The target is a DUF3892 domain-containing protein from Cystobacterineae: MVYITHIRLSAGGTTLKHITDLYWHNPQTGESGASPRANMVDWIDRGGDARVKDQQGEVKVEVVRDQPPYLRTVANGRTTDNLLSLPRF

The starting design is a 91-residue minibinder: SQTRDAIRTTTLDIIFTRRSIIEQLKKGKPGAKKLIKRLIKRLIRKTKKLIKLLKLLAAGAENDGDEELQAQVAAVAAEDKGDQSANPPAA

Here is the predicted structure of the unmutated complex.
């Protein structure tokens, strides 16, 4: 399980589809790193658990099957702004 | 630029590695000493990596106009690529 802490967007990009890289932290191992979106999508597809954490709780990161696939956060069956609200790197 | 992206990523690697060391020291669990030693080694490697990247930036590797400098940036950025199966793969 990893927490997404930072996102990188393509130049001029403002939407979830423009996220190119994600920085993550594993609280169990103390490990962290940056991954391209495609690698994060593939890892989640293989059973990886990615979340975004704030002061009020955690939301799960899910894959949206578009072309190319991208990532969103979902709470109560609805897309949320947790990813786009993260600091950039 | 590729150089600035590598600097930002390596800076976060250092920040989170230091946070992980501090958290493991606070927990004091058995076996934490091995993890802390591994994290300290990682911190040293990432610090050396950051110094290399900053020297390349100072040498003018901010843009893609110098193929030799950009190749040196790519080589430094490729150091310490992730090898953990429990985590998302690095580039």
């Amino acid at each position: 399980m990893v927490y997404i802490t930072h996102i990188r967007l393509s130049a001029g990009g403002t939407t979830l589809k423009h996220i190119t890289d994600l920085y993550w932290h594993n609280p169990q191992t103390g490990e962290s790193g940056a991954s391209p979106r495609a690698n994060m999508v593939d890892w989640i597809d293989r059973g990886g658990d990615a979340r975004v954490k704030d002061q009020q709780g955690e939301v799960k990161v899910e894959v949206v099957r578009d072309q190319p696939p991208y990532l969103r956060t979902v709470a109560n069956g609805r897309t949320t702004d947790n990813l786009l609200s993260l600091p950039r790197f | 630029s590729q150089t600035r992206d590598a600097i930002r990523t390596t800076t976060l690697d250092i920040i989170f590695t230091r946070r992980s060391i501090i958290e493991q020291l606070k927990k004091g669990k058995p076996g934490a000493k091995k993890l802390i030693k591994r994290l300290i080694k990682r911190l040293i490697r990432k610090t050396k990596k950051l110094i290399k990247l900053l020297k390349l930036l100072a040498a003018g590797a901010e843009n893609d106009g110098d193929e030799e400098l950009q190749a040196q940036v790519a080589a430094v950025a490729a150091e310490d690529k992730g090898d953990q199966s429990a985590n998302p793969p690095a580039a």

The binder's first helix lies across the target's strands, meeting His6, Arg8, Tyr23 and His25, along with Phe89 in a nearby target loop. Its second helix touches target Ser32, and its C-terminal tail reaches a mostly hydrophobic patch formed by target Val2, Trp24, Met40 and Trp43.

Nothing here is measured: every structure and outcome is a computed prediction. Each design adds a mutation to the reference, the best binder so far, which at first is the starting sequence.

## S85I in the tail

What happens when a small polar tail residue becomes branched and hydrophobic? With S85I, predicted affinity decreases. Binder Ser85 only grazes target Trp43, and the isoleucine variant cannot be placed reliably, so the contacts do not explain the loss.

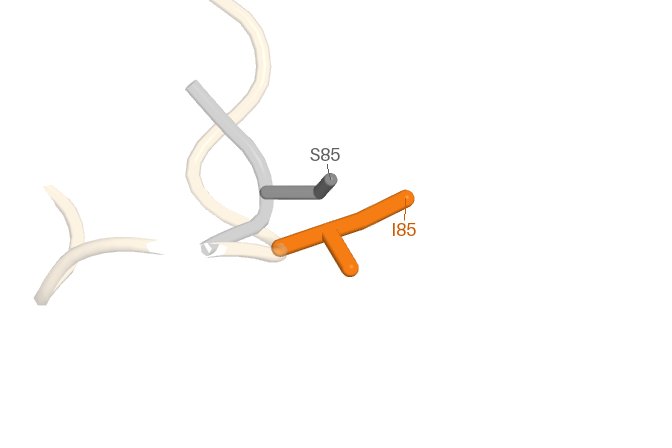
S85I has no target residue near enough to draw; in these close-ups the old side chain is gray, the new one orange and target residues blue. Here and below, any dashes link polar atoms that lie close in one sampled model; the text goes by what most predictions agree on, which may be fewer bonds.

## T9Q in the first helix

Does a longer polar side chain suit position 9? T9Q leaves predicted affinity about the same. Binder Thr9 hydrogen-bonds to target Arg8, whereas glutamine just brushes target Ala34. The pose shifts, separating binder Asp5 from target Arg8, while binder Ala86 gains a backbone hydrogen bond to target Asn26 that may offset the losses.

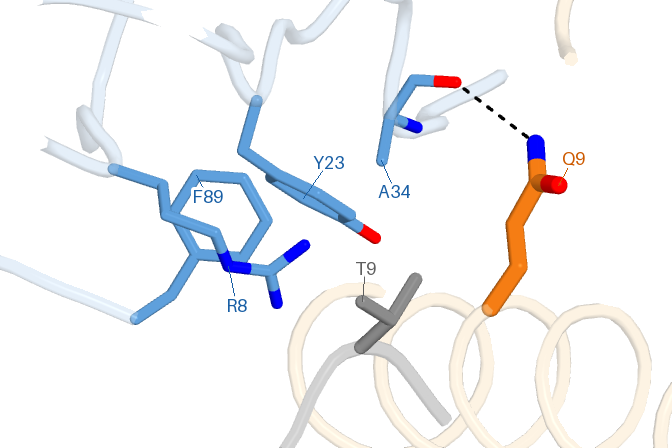
T9Q with target Arg8, Tyr23, Ala34 and Phe89.

## F16Y in the first helix

What does a hydroxyl do to the aromatic ring at position 16? F16Y brings a large increase in predicted affinity and becomes the reference. Both rings rest against target Thr5, His6, Tyr23 and His25, and phenylalanine also touches Ser32. Tyrosine may better suit these partly polar surroundings, but no new hydrogen bond appears, and the contacts do not account for so large a gain.

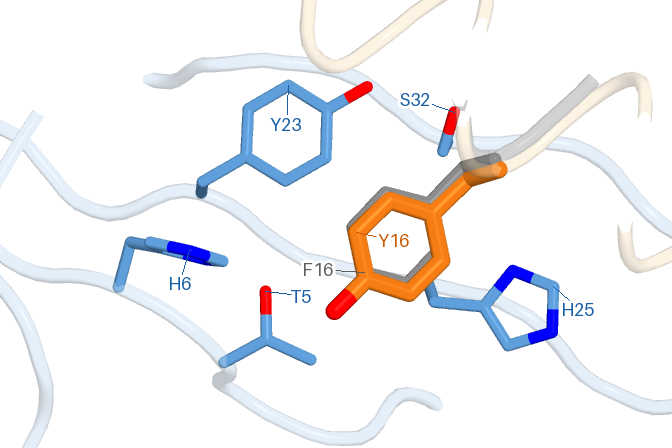
F16Y among target Thr5, His6, Tyr23, His25 and Ser32.

## R42K in the second helix

Can lysine stand in for arginine? Predicted affinity holds steady with R42K, and Arg42 stays. Lysine keeps the hydrogen bond to the backbone of target Ser32 but drops the one to its side chain, and binder Asp13 loses some packing against target Tyr23. Either basic residue seems adequate here.

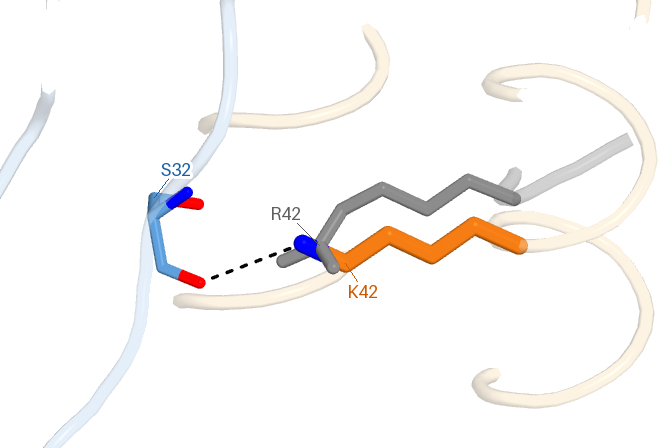
R42K beside target Ser32.

## R8E in the first helix

What if the binder's own Arg8 reverses its charge? Predicted affinity decreases sharply with R8E. The arginine lies against target Phe89, while glutamate makes only glancing contact with that ring and with target Arg8. An acid might look attractive near a target arginine, but the longer side chain's contact with the ring is probably worth more.

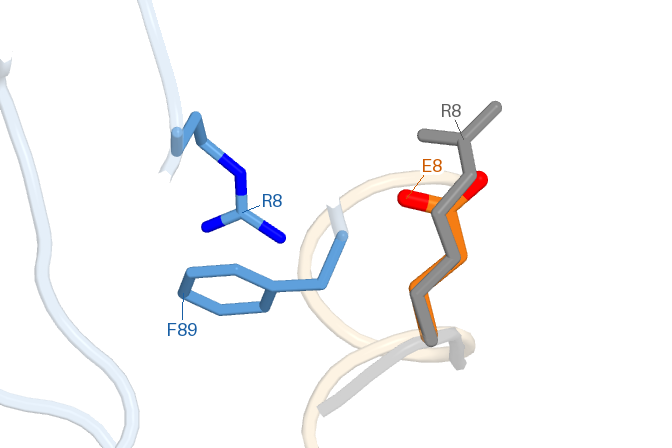
Binder mutation R8E with target Arg8 and Phe89.

## L12R in the first helix

How does position 12 respond to a positive charge? L12R causes a large decrease in predicted affinity. Binder Leu12 nestles among target His6, Tyr23 and Phe89, with a backbone hydrogen bond to Tyr23. With arginine the binder shifts, leaving the new side chain near the like charge of target Arg46. Binder Asp13 gains a salt bridge to that residue, but binder Asp5 loses its own to target Arg8.

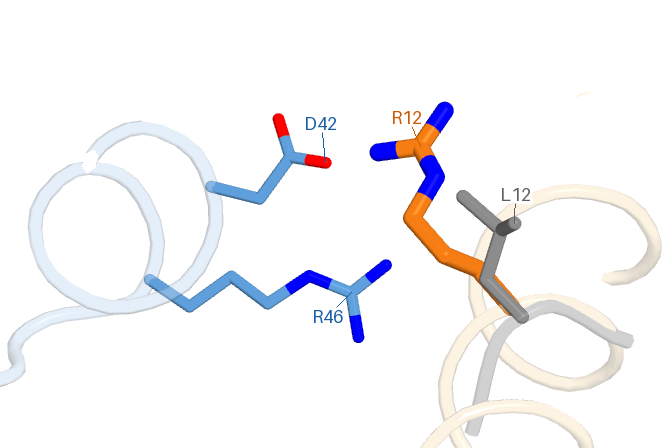
L12R with target Asp42 and Arg46, the old binder laid onto the new pose.

## L12H in the first helix

What about a compact ring at the same position? With L12H, predicted affinity again decreases steeply. The pose moves, the histidine ends up against target Lys60, and the binder loses both the Asp5 salt bridge and the Asp13 backbone hydrogen bond to target Tyr23. Both replacements are more polar than leucine and differently shaped, suggesting that the target's aromatic cluster prefers an aliphatic partner.

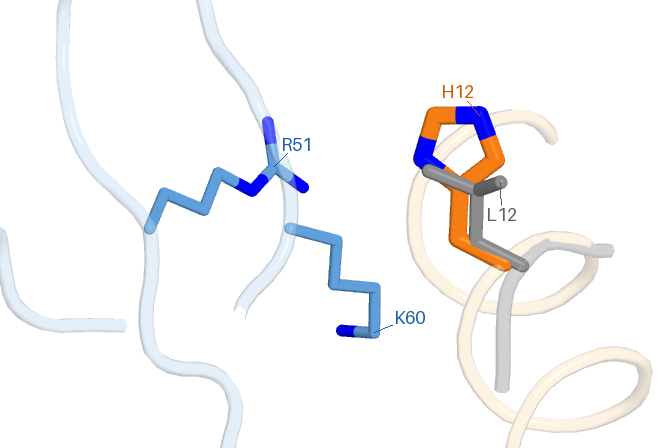
L12H with target Arg51 and Lys60, the old binder superimposed on the new pose.

## P89L in the tail

Can leucine take over from proline at position 89? P89L decreases predicted affinity by a wide margin. Binder Pro89 sits against target Asn39 and Trp43 and makes backbone hydrogen bonds to target Ser35 and Asn39. The leucine variant yields no dependable arrangement, so its contacts cannot be compared.

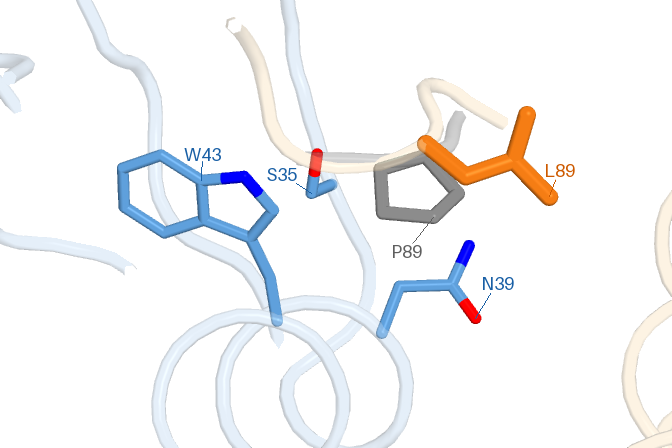
P89L with target Ser35, Asn39 and Trp43.

## P89S in the tail

How does a small residue fare there? Predicted affinity decreases with P89S, though less severely. Serine preserves the backbone hydrogen bonds and the contact with target Asn39, but loses target Trp43. Since a larger hydrophobic residue and a small polar one both fall short, proline's ring shape and backbone restraint may be what count.

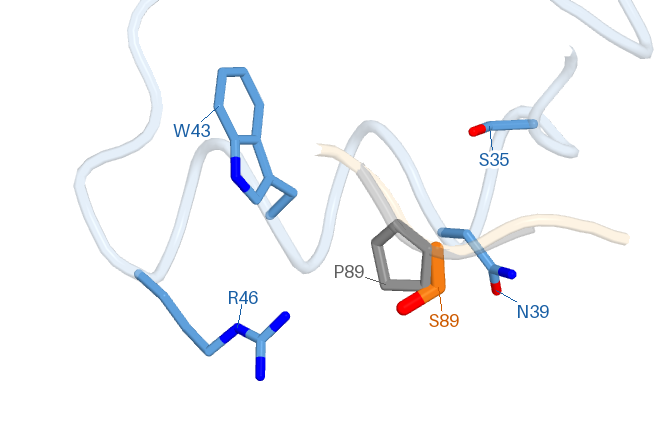
P89S with target Ser35, Asn39, Trp43 and Arg46.

## P88L in the tail

What does leucine do in place of the neighboring proline? Predicted affinity increases with P88L, which joins F16Y in the reference. Leucine touches the same target residues: Val2, Trp24, Met40 and Trp43.

Around it, binder Pro89 gains contact with target Val2 and trades its backbone hydrogen bond to target Ser35 for one to Trp43. Binder Ala91 reaches target Arg46, while binder Asn87 releases target Asn26 and Glu31. The gain may come from how the whole tail settles.

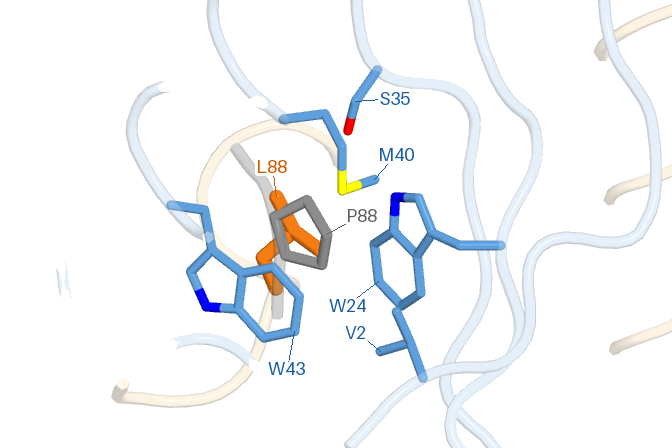
P88L with target Val2, Trp24, Ser35, Met40 and Trp43.

## A91M at the C-terminus

Does a larger final residue make a difference? A91M leaves predicted affinity essentially unchanged and is not kept. Alanine touches target Arg46 and Gly47, and methionine adds target Trp43 and Gly48. The cost of ordering a flexible side chain at the chain's end may cancel the extra contact.

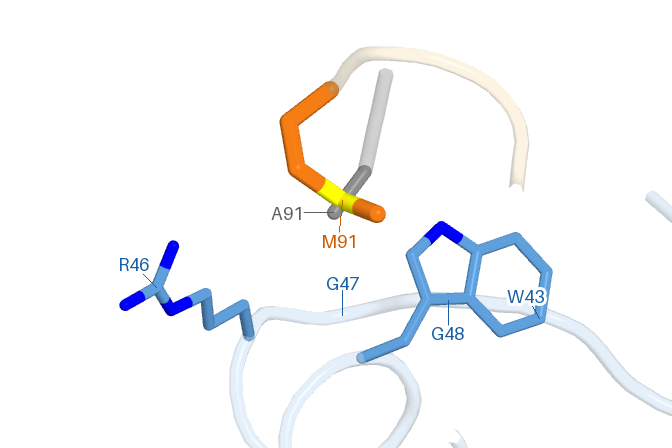
A91M with target Trp43, Arg46, Gly47 and Gly48.

## D5F in the first helix

What comes of exchanging an acid for an aromatic ring? D5F decreases predicted affinity. Binder Asp5 holds target Arg8 through a salt bridge and a backbone hydrogen bond. Phenylalanine leans on target Arg8 and Phe89 but makes neither polar link, and binder Thr9 loses its hydrogen bond to that arginine too. The added packing apparently cannot replace this network.

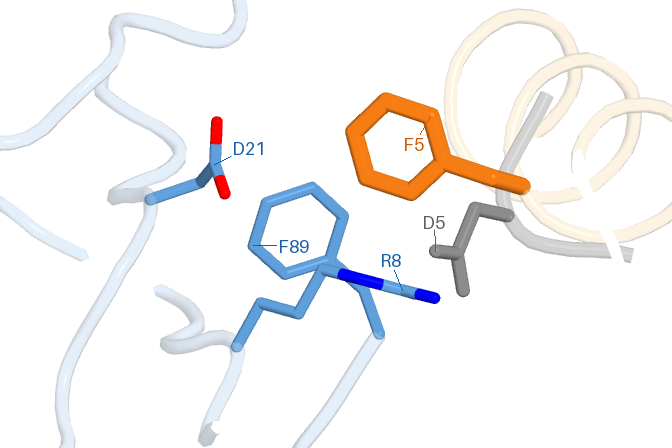
D5F with target Arg8, Asp21 and Phe89.

## R38F in the second helix

How does phenylalanine behave at position 38? A large decrease in predicted affinity follows R38F. In the reference, binder Arg38 forms a salt bridge with target Glu31. Phenylalanine instead meets target Ala34 and Phe89 in a shifted pose, which brings binder Leu35 onto target His6 and Tyr23 and pulls binder Asp5 off target Arg8. A more hydrophobic second helix may be competing for the first helix's site.

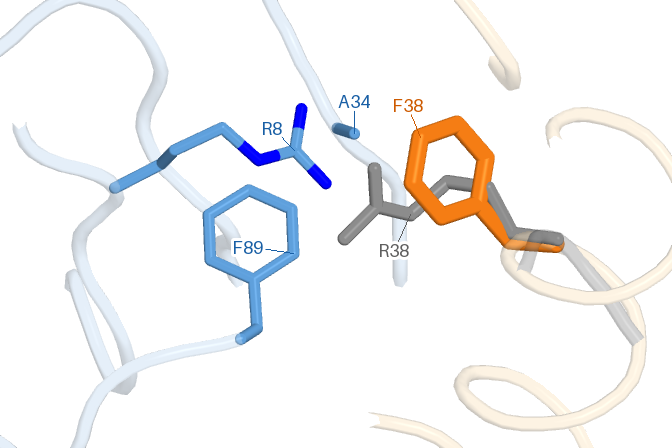
R38F with target Arg8, Ala34 and Phe89, the old binder laid onto the new pose.

## L39P in the second helix

What happens when proline enters this helix? Predicted affinity is about level with L39P, so Leu39 stays. The leucine only skims target Gly30, and proline has no lasting contact. Binder Ser20 loses its hydrogen bond to Gly30, while the tail gains others to target Ala34 and Asn39. Proline usually strains a helix, so this result is no assurance about folding.

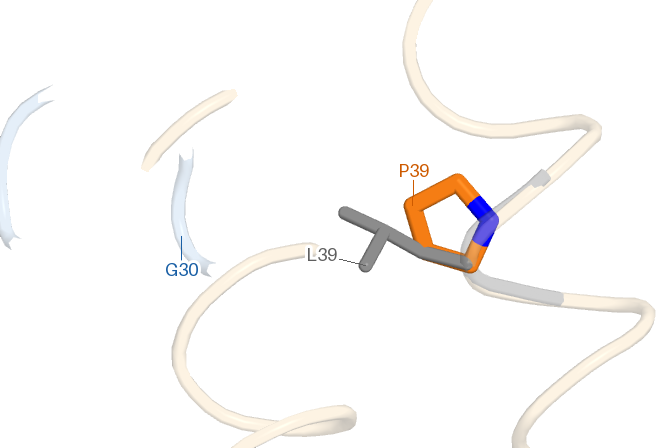
L39P near target Gly30.

## L88S in the tail

What if the leucine at position 88 becomes small and polar? L88S increases predicted affinity and becomes the reference, with Tyr16 retained. Serine keeps contact with target Trp24, gives up the rest of the hydrophobic patch, and hydrogen-bonds to target Asn26 and Glu31. Binder Ser85 now also bonds to Glu31 and binder Gln84 meets Trp24, while binder Ala91 leaves target Arg46 and Gly47.

Leucine and serine both improve on proline, perhaps because they free the backbone, with serine also allowing a more favorable polar arrangement.

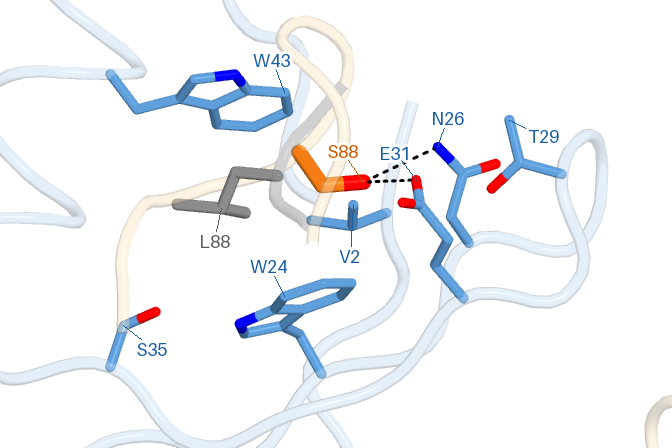
L88S with target residues including Trp24, Asn26, Glu31 and Trp43.

## K37A in the second helix

Does trimming binder Lys37 matter? K37A produces no clear change in predicted affinity and is left behind. Neither side chain has a consistent partner on the target, which fits the outcome.

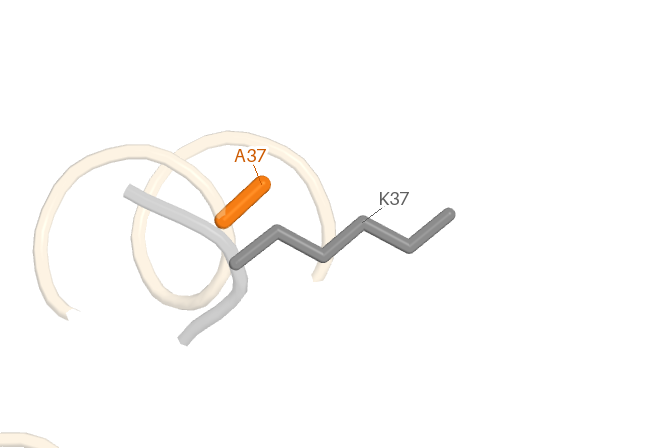
K37A, with no target residue close enough to draw.

## D13L in the first helix

Can a nonpolar residue of similar shape replace binder Asp13? Predicted affinity decreases greatly with D13L. Aspartate engages target Tyr23 through both backbone and side-chain hydrogen bonds. Leucine's side chain cannot hydrogen-bond, which is a plausible cause, although the variant's placement is too uncertain to confirm it.

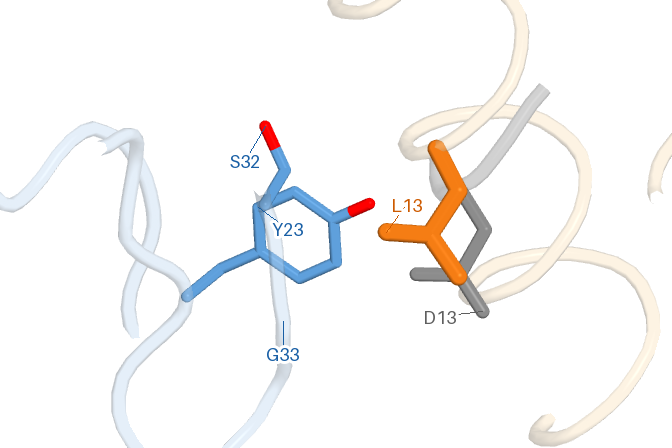
D13L with target Tyr23, Ser32 and Gly33.

## E62D in a loop

What does shortening an acidic loop residue do? With E62D, predicted affinity stays much the same, and the reference stands. Neither acid contacts the target persistently. Elsewhere, binder Ala90 loses a backbone hydrogen bond to target Asn39 at no evident cost.

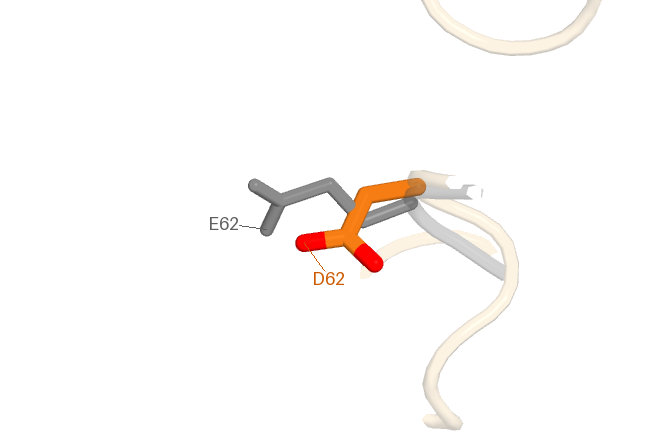
E62D, with no target residue within drawing distance.

## The resulting binder

The best design carries F16Y/P88S, with the serine reached by way of leucine. It shows a large increase in predicted affinity over the start, and its interface is modelled with confidence.

Its sequence is: SQTRDAIRTTTLDIIYTRRSIIEQLKKGKPGAKKLIKRLIKRLIRKTKKLIKLLKLLAAGAENDGDEELQAQVAAVAAEDKGDQSANSPAA

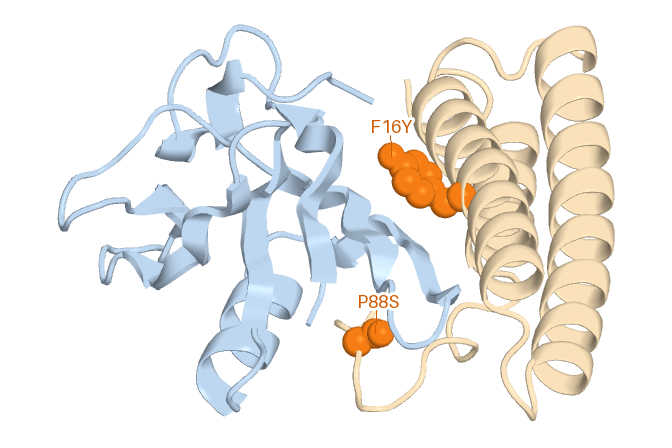
The final complex, with the target pale blue, the binder pale orange and the side chains that differ from the start as orange spheres.

## What this target wants

Along the binder's first helix, the predictions favor tyrosine at position 16 against target His6, Tyr23 and His25, and leucine at 12 among target His6, Tyr23 and Phe89. They also favor aspartate at 5 to pair with target Arg8, arginine at 8 to lie against target Phe89, and aspartate at 13 to hydrogen-bond with target Tyr23.

In the tail, they favor a small hydrogen-bonding serine at 88, facing target Asn26 and Glu31, followed by proline at 89 against target Trp24, Met40 and Trp43. The mutations tried at binder positions 9, 37, 39, 42, 62 and 91 make little predicted difference.

The predictions argue against a charged or polar residue at binder position 12, an acid at 8, and replacing Pro89. They also discourage the hydrophobic swaps tried at 5, 13, 38 and 85, where the original polar side chains fare better.